The target was the tRNA (N6-threonylcarbamoyladenosine(37)-N6)-methyltransferase TrmO from unclassified Elusimicrobiota, possibly a single domain of it.

Target sequence: MSSKKKKIVFNPVGIVRNNVLKRREIPLGGVDSEIFIYPEYRPALKGLNCYSHIWVISHLHKSRTDVLQARPRKVRRNGKLKGVFAIHSPDRPAPVGLSKVELISCKNGVLKVKNLDFINGTPVLDIKSASDGNE

Starting nanobody, numbered sequentially along the chain: QVQLVESGGGLVQAGGSLRLSCAASGSIVSINRTGWYRQAPGKQRELVATIGPSGSLNYADSVKGRFTISRDNAKNTVYLQMNSLKPEDTAVYYCRHSEEEDYDIDIYWGQGTQVTVSS

Backbone model:
Amino acid sequence: MSSKKKKIVFNPVGIVRNNVLKRREIPLGGVDSEIFIYPEYRPALKGLNCYSHIWVISHLHKSRTDVLQARPRKVRRNGKLKGVFAIHSPDRPAPVGLSKVELISCKNGVLKVKNLDFINGTPVLDIKSASDGNE
Amino acid sequence: QVQLVESGGGLVQAGGSLRLSCAASGSIVSINRTGWYRQAPGKQRELVATIGPSGSLNYADSVKGRFTISRDNAKNTVYLQMNSLKPEDTAVYYCRHSEEEDYDIDIYWGQGTQVTVSS
Repeated sequence: MSSKKKKIVFNPVGIVRNNVLKRREIPLGGVDSEIFIYPEYRPALKGLNCYSHIWVISHLHKSRTDVLQARPRKVRRNGKLKGVFAIHSPDRPAPVGLSKVELISCKNGVLKVKNLDFINGTPVLDIKSASDGNE
Repeated sequence: QVQLVESGGGLVQAGGSLRLSCAASGSIVSINRTGWYRQAPGKQRELVATIGPSGSLNYADSVKGRFTISRDNAKNTVYLQMNSLKPEDTAVYYCRHSEEEDYDIDIYWGQGTQVTVSS
């Protein structure tokens, strides 16, 4: 018998703070939010000011993990099931979310951002710079 | 703690040139990046060009070869030389200045200057 299925464990680097408690309440274009970066990871923020936009990578901690196919929300007629990798459904086997946000400021480990597509309390796994079409 | 003064916009015929200036005053941190973004009516704000603390340059593909960003450190002023202007360059141009100190990030935007390129 081969080894058991291996799990991958992440330690969150931060947490989302905003006024949105349910995913369906996220307005079009996202919401103004704070991201608290835990103190031990603050040195990782060095150089982030070079970018007007950043990617916030999160654990969608309230999503289902047993969904492999879903209909896109806008397709009511003749809608076909699509695999979750072909759409941006939050319900997926390893529910990792991506949100591109405008960076507003960072003070004492608190990032202020615009356009975040995550609810309050969402664990943040990582942050990456977003390209603005440069080399 | 930083104030930005933008200047140099206006109306120009296609093929013409303009030079934008963004003068920063106040307490300016040495680790900074300054440049321009633009927003045309009905479009999202987009990067045009920036210059970083080591002199690193970043240009949008749509302006490469036509626009040149430069900095005068003595005046704390960043310039955008815009040559071979096209009607598609018509937009409000915003100066963005960002600073980093002790992992804190401060970002400042100018109020914008209109650039209009007539055909």

All structures and outcomes here came from computation, and no affinity was measured.

Trial 1 changed glutamate 99 to aspartate and glutamate 100 to isoleucine, both in CDR3, for a large predicted loss. The binder's Glu99 had only grazed target Asn49, whereas Glu100 had rested against target Lys46 and hydrogen-bonded to the backbone of Gly47. The variant had no reliable docked structure. Isoleucine cannot form side-chain hydrogen bonds, which may have mattered, but the two mutations could not be separated.

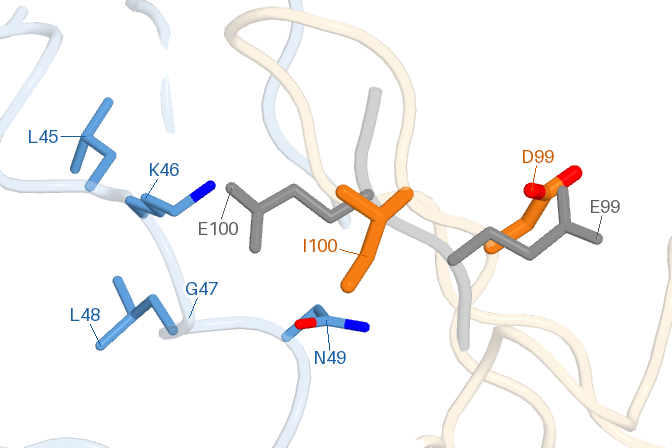
Glutamate 99 to aspartate and glutamate 100 to isoleucine, overlaid on the earlier pose near target Lys46, Gly47 and Asn49, with old side chains gray, new ones orange and target residues blue. Only one of the repeated predictions is pictured each time, with dashes for its possible hydrogen bonds; a bond that most other predictions lack is treated as absent in the text.

In trial 2, serine 98 to alanine with tyrosine 103 to arginine was expected to hurt badly. In CDR3, Ser98 had hydrogen-bonded to both the backbone and side chain of target Asn49, and Tyr103 had lain against target Arg42, Pro43 and Lys46. Removing the hydroxyl or bringing a positive charge to that basic patch could each explain why no convincing complex emerged.

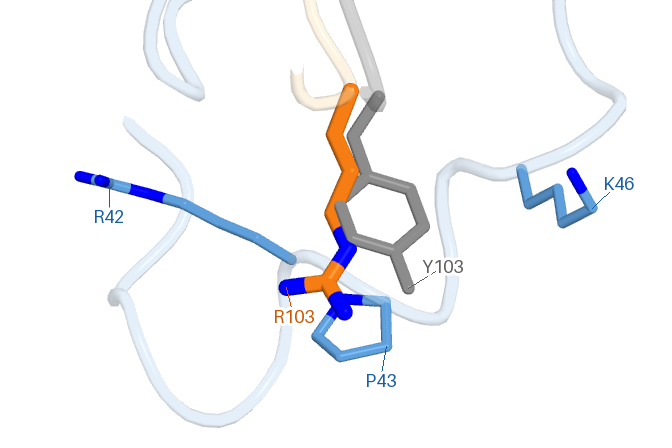
Tyrosine 103 to arginine, beside target Arg42, Pro43 and Lys46.

Trial 3 paired glutamate 99 to leucine with aspartate 104 to tryptophan and was computed to be strongly unfavorable. The binder's Asp104, in CDR3, had leaned on target Lys107 and hydrogen-bonded to the backbone of Asn108, while Glu99 made little contact. Two acids had become hydrophobic, and the binder's placement became uncertain.

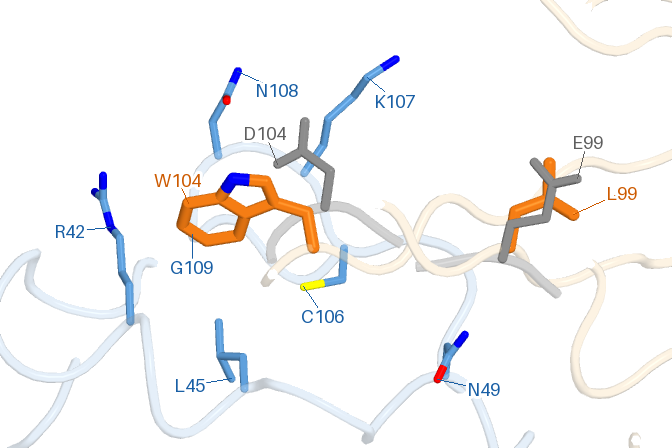
Aspartate 104 to tryptophan and glutamate 99 to leucine, with target Asn49, Lys107 and Asn108.

Trial 4, arginine 33 to tyrosine in CDR1, gave a predicted gain and became the template, the design on which further mutations were made. Arg33 had touched only target Cys50, while the tyrosine covered both Asn49 and Cys50. A neutral ring probably fitted this helical surface better than a flexible, charged chain. The gain came even though the binder's Glu100 lost its packing against target Lys46 and its bond to Gly47.

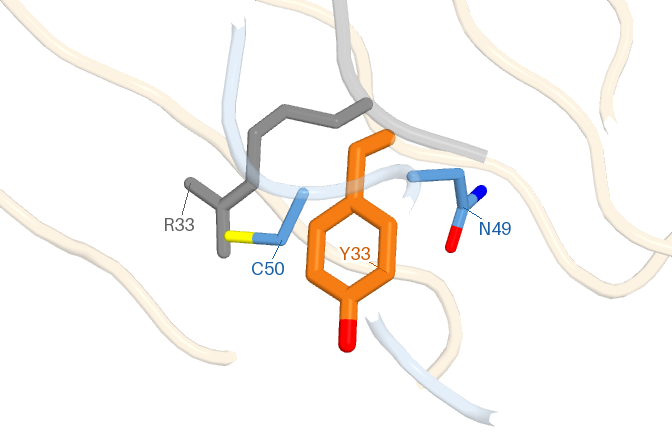
Arginine 33 to tyrosine, next to target Asn49 and Cys50.

Glutamate 99 to asparagine and aspartate 104 to leucine, in trial 5, were together expected to hurt severely. No dependable binding mode remained. Leucine is close to aspartate in size but could not reproduce its hydrogen bond to target Asn108 or its charge beside Lys107. The change at the binder's lightly engaged position 99 may also have contributed.

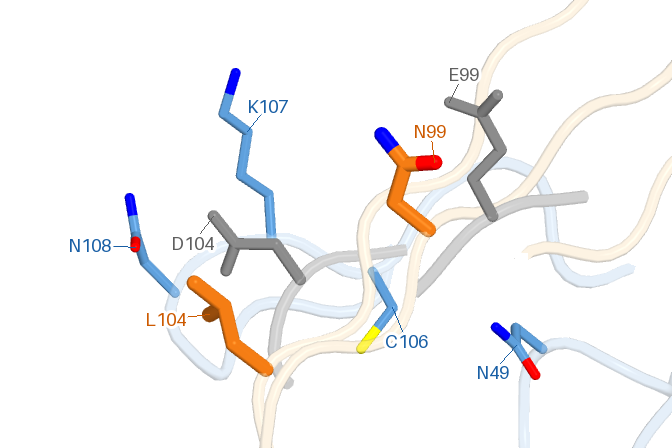
Aspartate 104 to leucine and glutamate 99 to asparagine, with target Asn49, Lys107 and Asn108.

Trial 6 made one mutation, aspartate 104 to phenylalanine, and the predicted loss was large. Replacing this residue was enough by itself to leave the complex without a trustworthy structure. Together with the tryptophan and leucine variants, this suggested that the site at target Lys107 and Asn108 needed a small, hydrogen-bonding acid rather than hydrophobic surface.

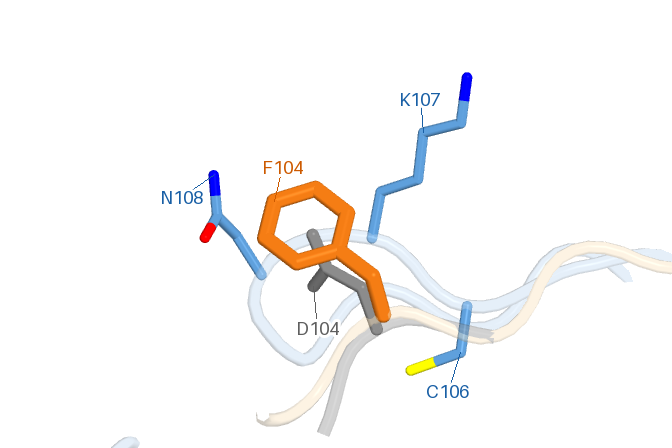
Aspartate 104 to phenylalanine, near target Cys106, Lys107 and Asn108.

Trial 7 combined tyrosine 33 to phenylalanine with aspartate 104 to leucine and was computed to be highly unfavorable. The binder again could not be placed with confidence. Losing the aspartate's contacts with target Lys107 and Asn108 was a plausible cause, so little could be learned about the hydroxyl on the binder's Tyr33.

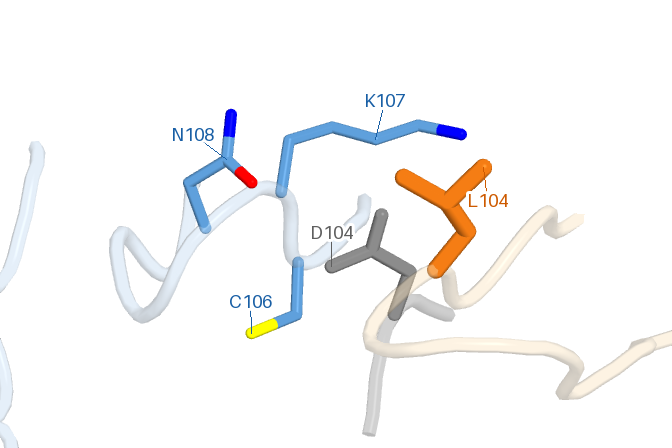
Aspartate 104 to leucine, overlaid on the earlier pose by target Cys106, Lys107 and Asn108.

For trial 8, tyrosine 33 to methionine with glutamate 100 to aspartate, the prediction was essentially unchanged, and the template was kept. The binder's Met33 touched target Cys50 but not Asn49. Its Glu100 had formed a salt bridge with target Lys46 in the template, whereas the shorter aspartate only skimmed Leu45, Lys46, Gly47 and Asn49. Neither the ring nor the bridge appeared essential, although opposing effects could have cancelled.

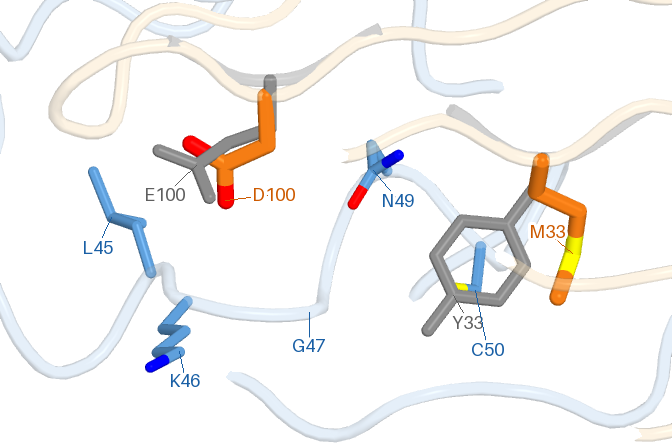
Tyrosine 33 to methionine and glutamate 100 to aspartate, with target Lys46, Gly47, Asn49 and Cys50.

In trial 9, tyrosine 33 to histidine with aspartate 106 to serine was expected to help, and both mutations entered the template. The binder's His33 gave up target Asn49 but touched Cys50 and Asn134, hydrogen-bonding to the backbone of the former and to the latter as well. In CDR2, Thr50 gained hydrogen bonds to target Asn134, and Pro53 settled against target Cys50. In CDR3, the salt bridge from Asp106 to target Lys107 disappeared, and the serine found no lasting partner. The compact imidazole, able to donate and accept hydrogen bonds, may have linked the target's helix to its terminal loop, but neither mutation was tested alone.

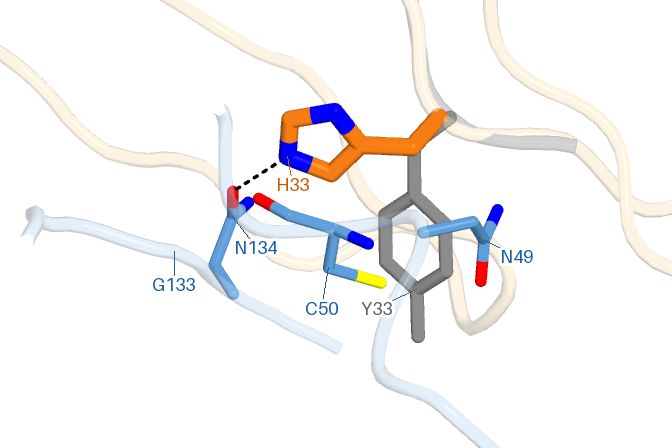
Tyrosine 33 to histidine, with target Asn49, Cys50, Gly133 and Asn134.

Trial 10 introduced asparagine 58 to methionine in CDR2 and isoleucine 107 to leucine in CDR3, with a steep predicted loss. The binder's Asn58 had rested on target Asn134, and its Ile107 on the strand residues Leu103 and Ile104. No credible docking survived. Either lost polarity at 58 or altered branching at 107 might have spoiled the fit.

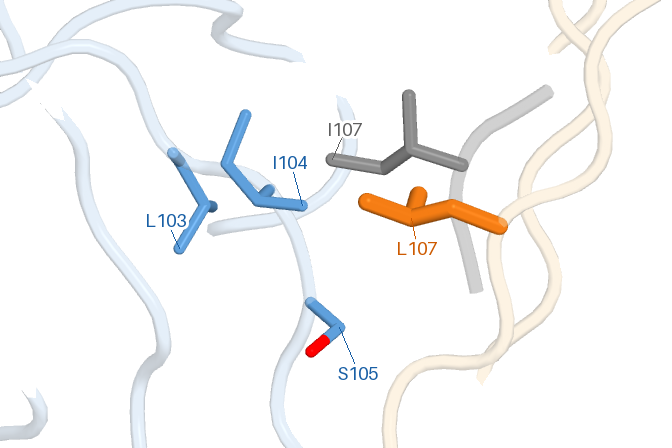
Isoleucine 107 to leucine, beside target Leu103, Ile104 and Ser105.

Asparagine 58 to tyrosine, in trial 11, was computed to be unfavorable. The tyrosine packed against and hydrogen-bonded to target Asp132 instead of touching Asn134. Meanwhile, the binder's His33 lost its bond to target Cys50 and its packing on Asn134, and the backbone of binder Thr50 lost its bond to Asn134. The larger side chain seemed to buy a new contact at the expense of the surrounding network.

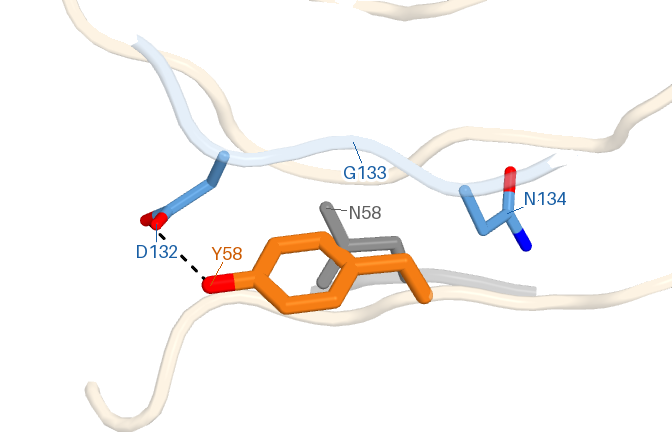
Asparagine 58 to tyrosine, near target Asp132, Gly133 and Asn134.

Trial 12 shortened a CDR2 residue, leucine 57 to alanine, and was expected to hurt. The leucine had merely brushed target Asn134, and the alanine made no steady contact. Yet the binder's His33 lost its hydrogen bonds to target Cys50 and Asn134, and the backbone bond from binder Thr50 to Asn134 went too. A new salt bridge from binder Asp104 to target Lys107 did not compensate. Leu57 may have helped indirectly by holding CDR2 in shape.

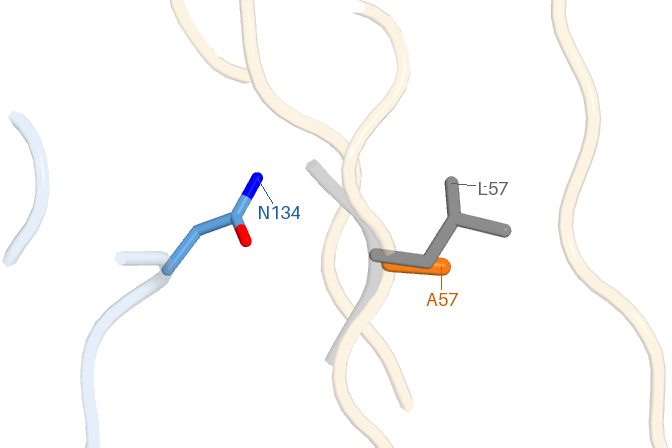
Leucine 57 to alanine, next to target Asn134.

In trial 13, arginine 96 to tyrosine and serine 98 to tyrosine produced a large predicted loss. Arg96, at the base of CDR3, had hydrogen-bonded to the backbones of target Asn49 and Tyr51 and lain against Ser52, while binder Ser98 held Asn49. Two rigid rings probably could not recreate these close polar contacts, and the complex was left poorly defined.

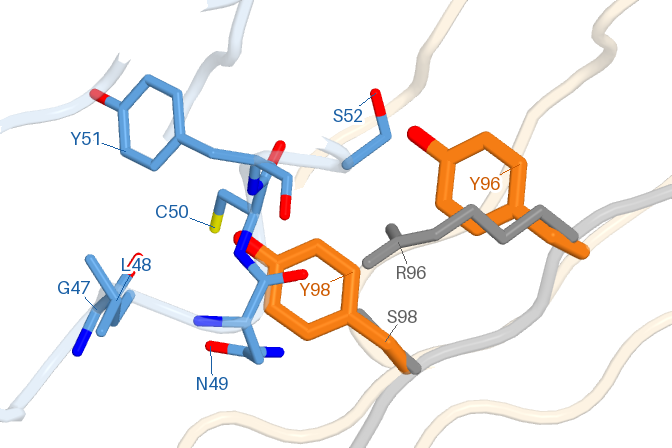
Arginine 96 to tyrosine and serine 98 to tyrosine, overlaid on the earlier pose near target Asn49, Tyr51 and Ser52.

Trial 14, serine 98 to arginine alone, was computed to be strongly unfavorable. Arginine can donate hydrogen bonds, but it could not stand in for the serine at target Asn49, and no reliable arrangement was found. Since variants carrying alanine or tyrosine here had fared similarly, the position appeared to need both small size and a hydroxyl.

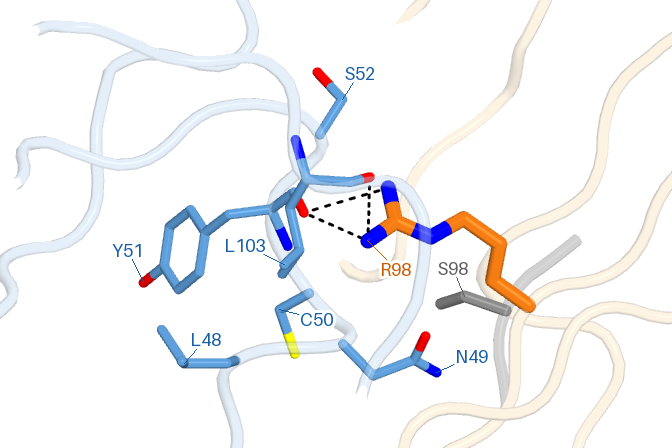
Serine 98 to arginine, among target Leu48, Asn49, Cys50 and Tyr51.

Trial 15 made histidine 33 to tyrosine and serine 54 to glycine, a predicted loss. The binder's Tyr33 lay on target Asn49 and Cys50 without the histidine's hydrogen bonds. Ser54, in CDR2, had packed against target Glu135 and bonded to its backbone, but glycine kept none of this. Binder Thr50 also released target Asn134, and Pro53 left Cys50. Either mutation could have loosened the hold on the terminal loop.

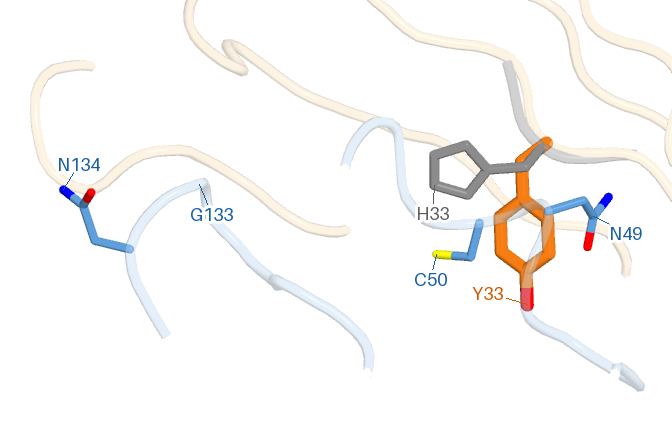
Histidine 33 to tyrosine, with target Asn49, Cys50 and Asn134.

Isoleucine 105 to asparagine, in trial 16, was expected to hurt greatly. This CDR3 isoleucine had nestled against target Leu48, Asn49 and Cys106 and shared a backbone-to-backbone hydrogen bond with Cys106. Asparagine has the same backbone groups, so the absence of a convincing complex pointed to the side chain: a polar amide probably could not replace the hydrophobic packing between helix and strand.

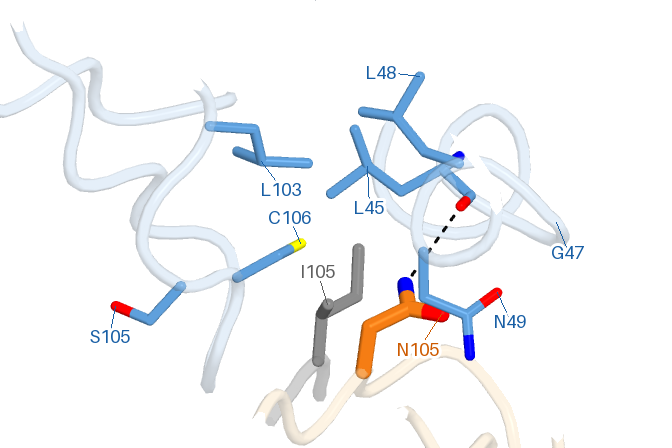
Isoleucine 105 to asparagine, near target Leu48, Asn49 and Cys106.

Trial 17 joined histidine 33 to tyrosine with glutamate 99 to glutamine and was computed to be unfavorable. The binder's Gln99 grazed target Asn49 just as the glutamate had, and Tyr33 touched Asn49, Cys50 and Asn134 without hydrogen bonds. Binder Asn58 gained a bond to the backbone of target Gly133, but Pro53 lost target Cys50 and Glu135, and Ser54 lost its backbone pairing with Glu135. As in trial 15, this hinted that histidine suited the position better, without isolating its effect.

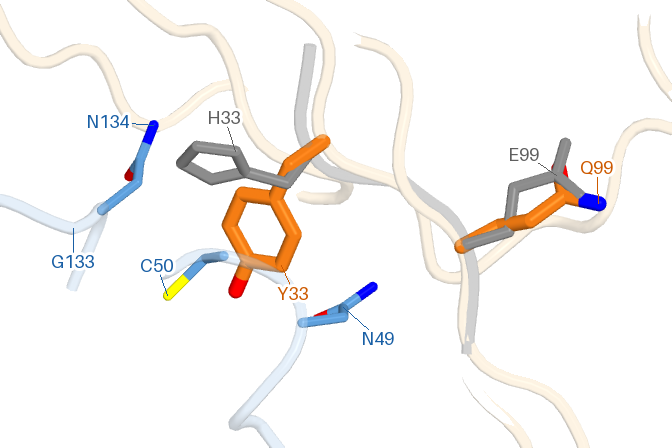
Histidine 33 to tyrosine and glutamate 99 to glutamine, with target Asn49, Cys50, Gly133 and Asn134.

The best design overall came from trial 9. It differed from the start by arginine 33 to histidine and aspartate 106 to serine, had a confidently modelled interface and represented a large predicted gain.

Final sequence: QVQLVESGGGLVQAGGSLRLSCAASGSIVSINHTGWYRQAPGKQRELVATIGPSGSLNYADSVKGRFTISRDNAKNTVYLQMNSLKPEDTAVYYCRHSEEEDYDISIYWGQGTQVTVSS

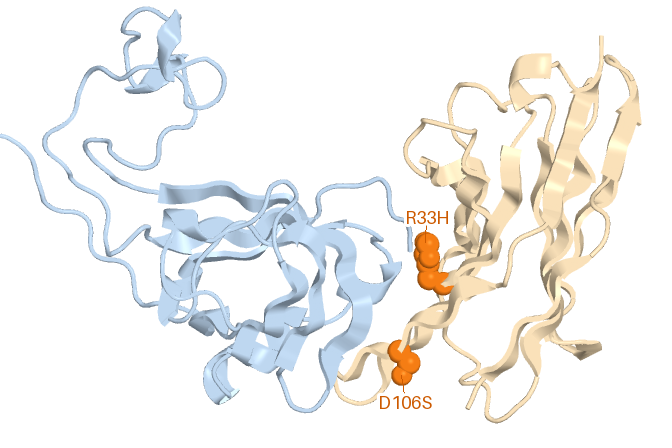
The final complex, with the target pale blue, the binder pale orange and side chains that differ from the start as orange spheres.

The predictions favored a binder whose CDR3 kept three anchors: a small hydroxyl at 98 for target Asn49, an acid at 104 by target Lys107 and Asn108, and a hydrophobic isoleucine at 105 against target Leu48 and Cys106. The binder's Arg96, Tyr103 and Ile107 also carried contacts and seemed worth keeping, though each was changed only alongside another residue. The salt bridge from binder position 106 was dispensable.

They also favored a polar network joining target Cys50 to Asn134 and Glu135. It was built from the binder's His33, the small hydroxyl-bearing Thr50, Ser54 and Ser56, and packing by Pro53 and Asn58, apparently supported by Leu57. They disfavored bulk at binder positions 58 and 98, hydrophobic residues at 104, an amide at 105 and trimming Leu57. A new contact was no assurance of a predicted gain when it came at the cost of this network.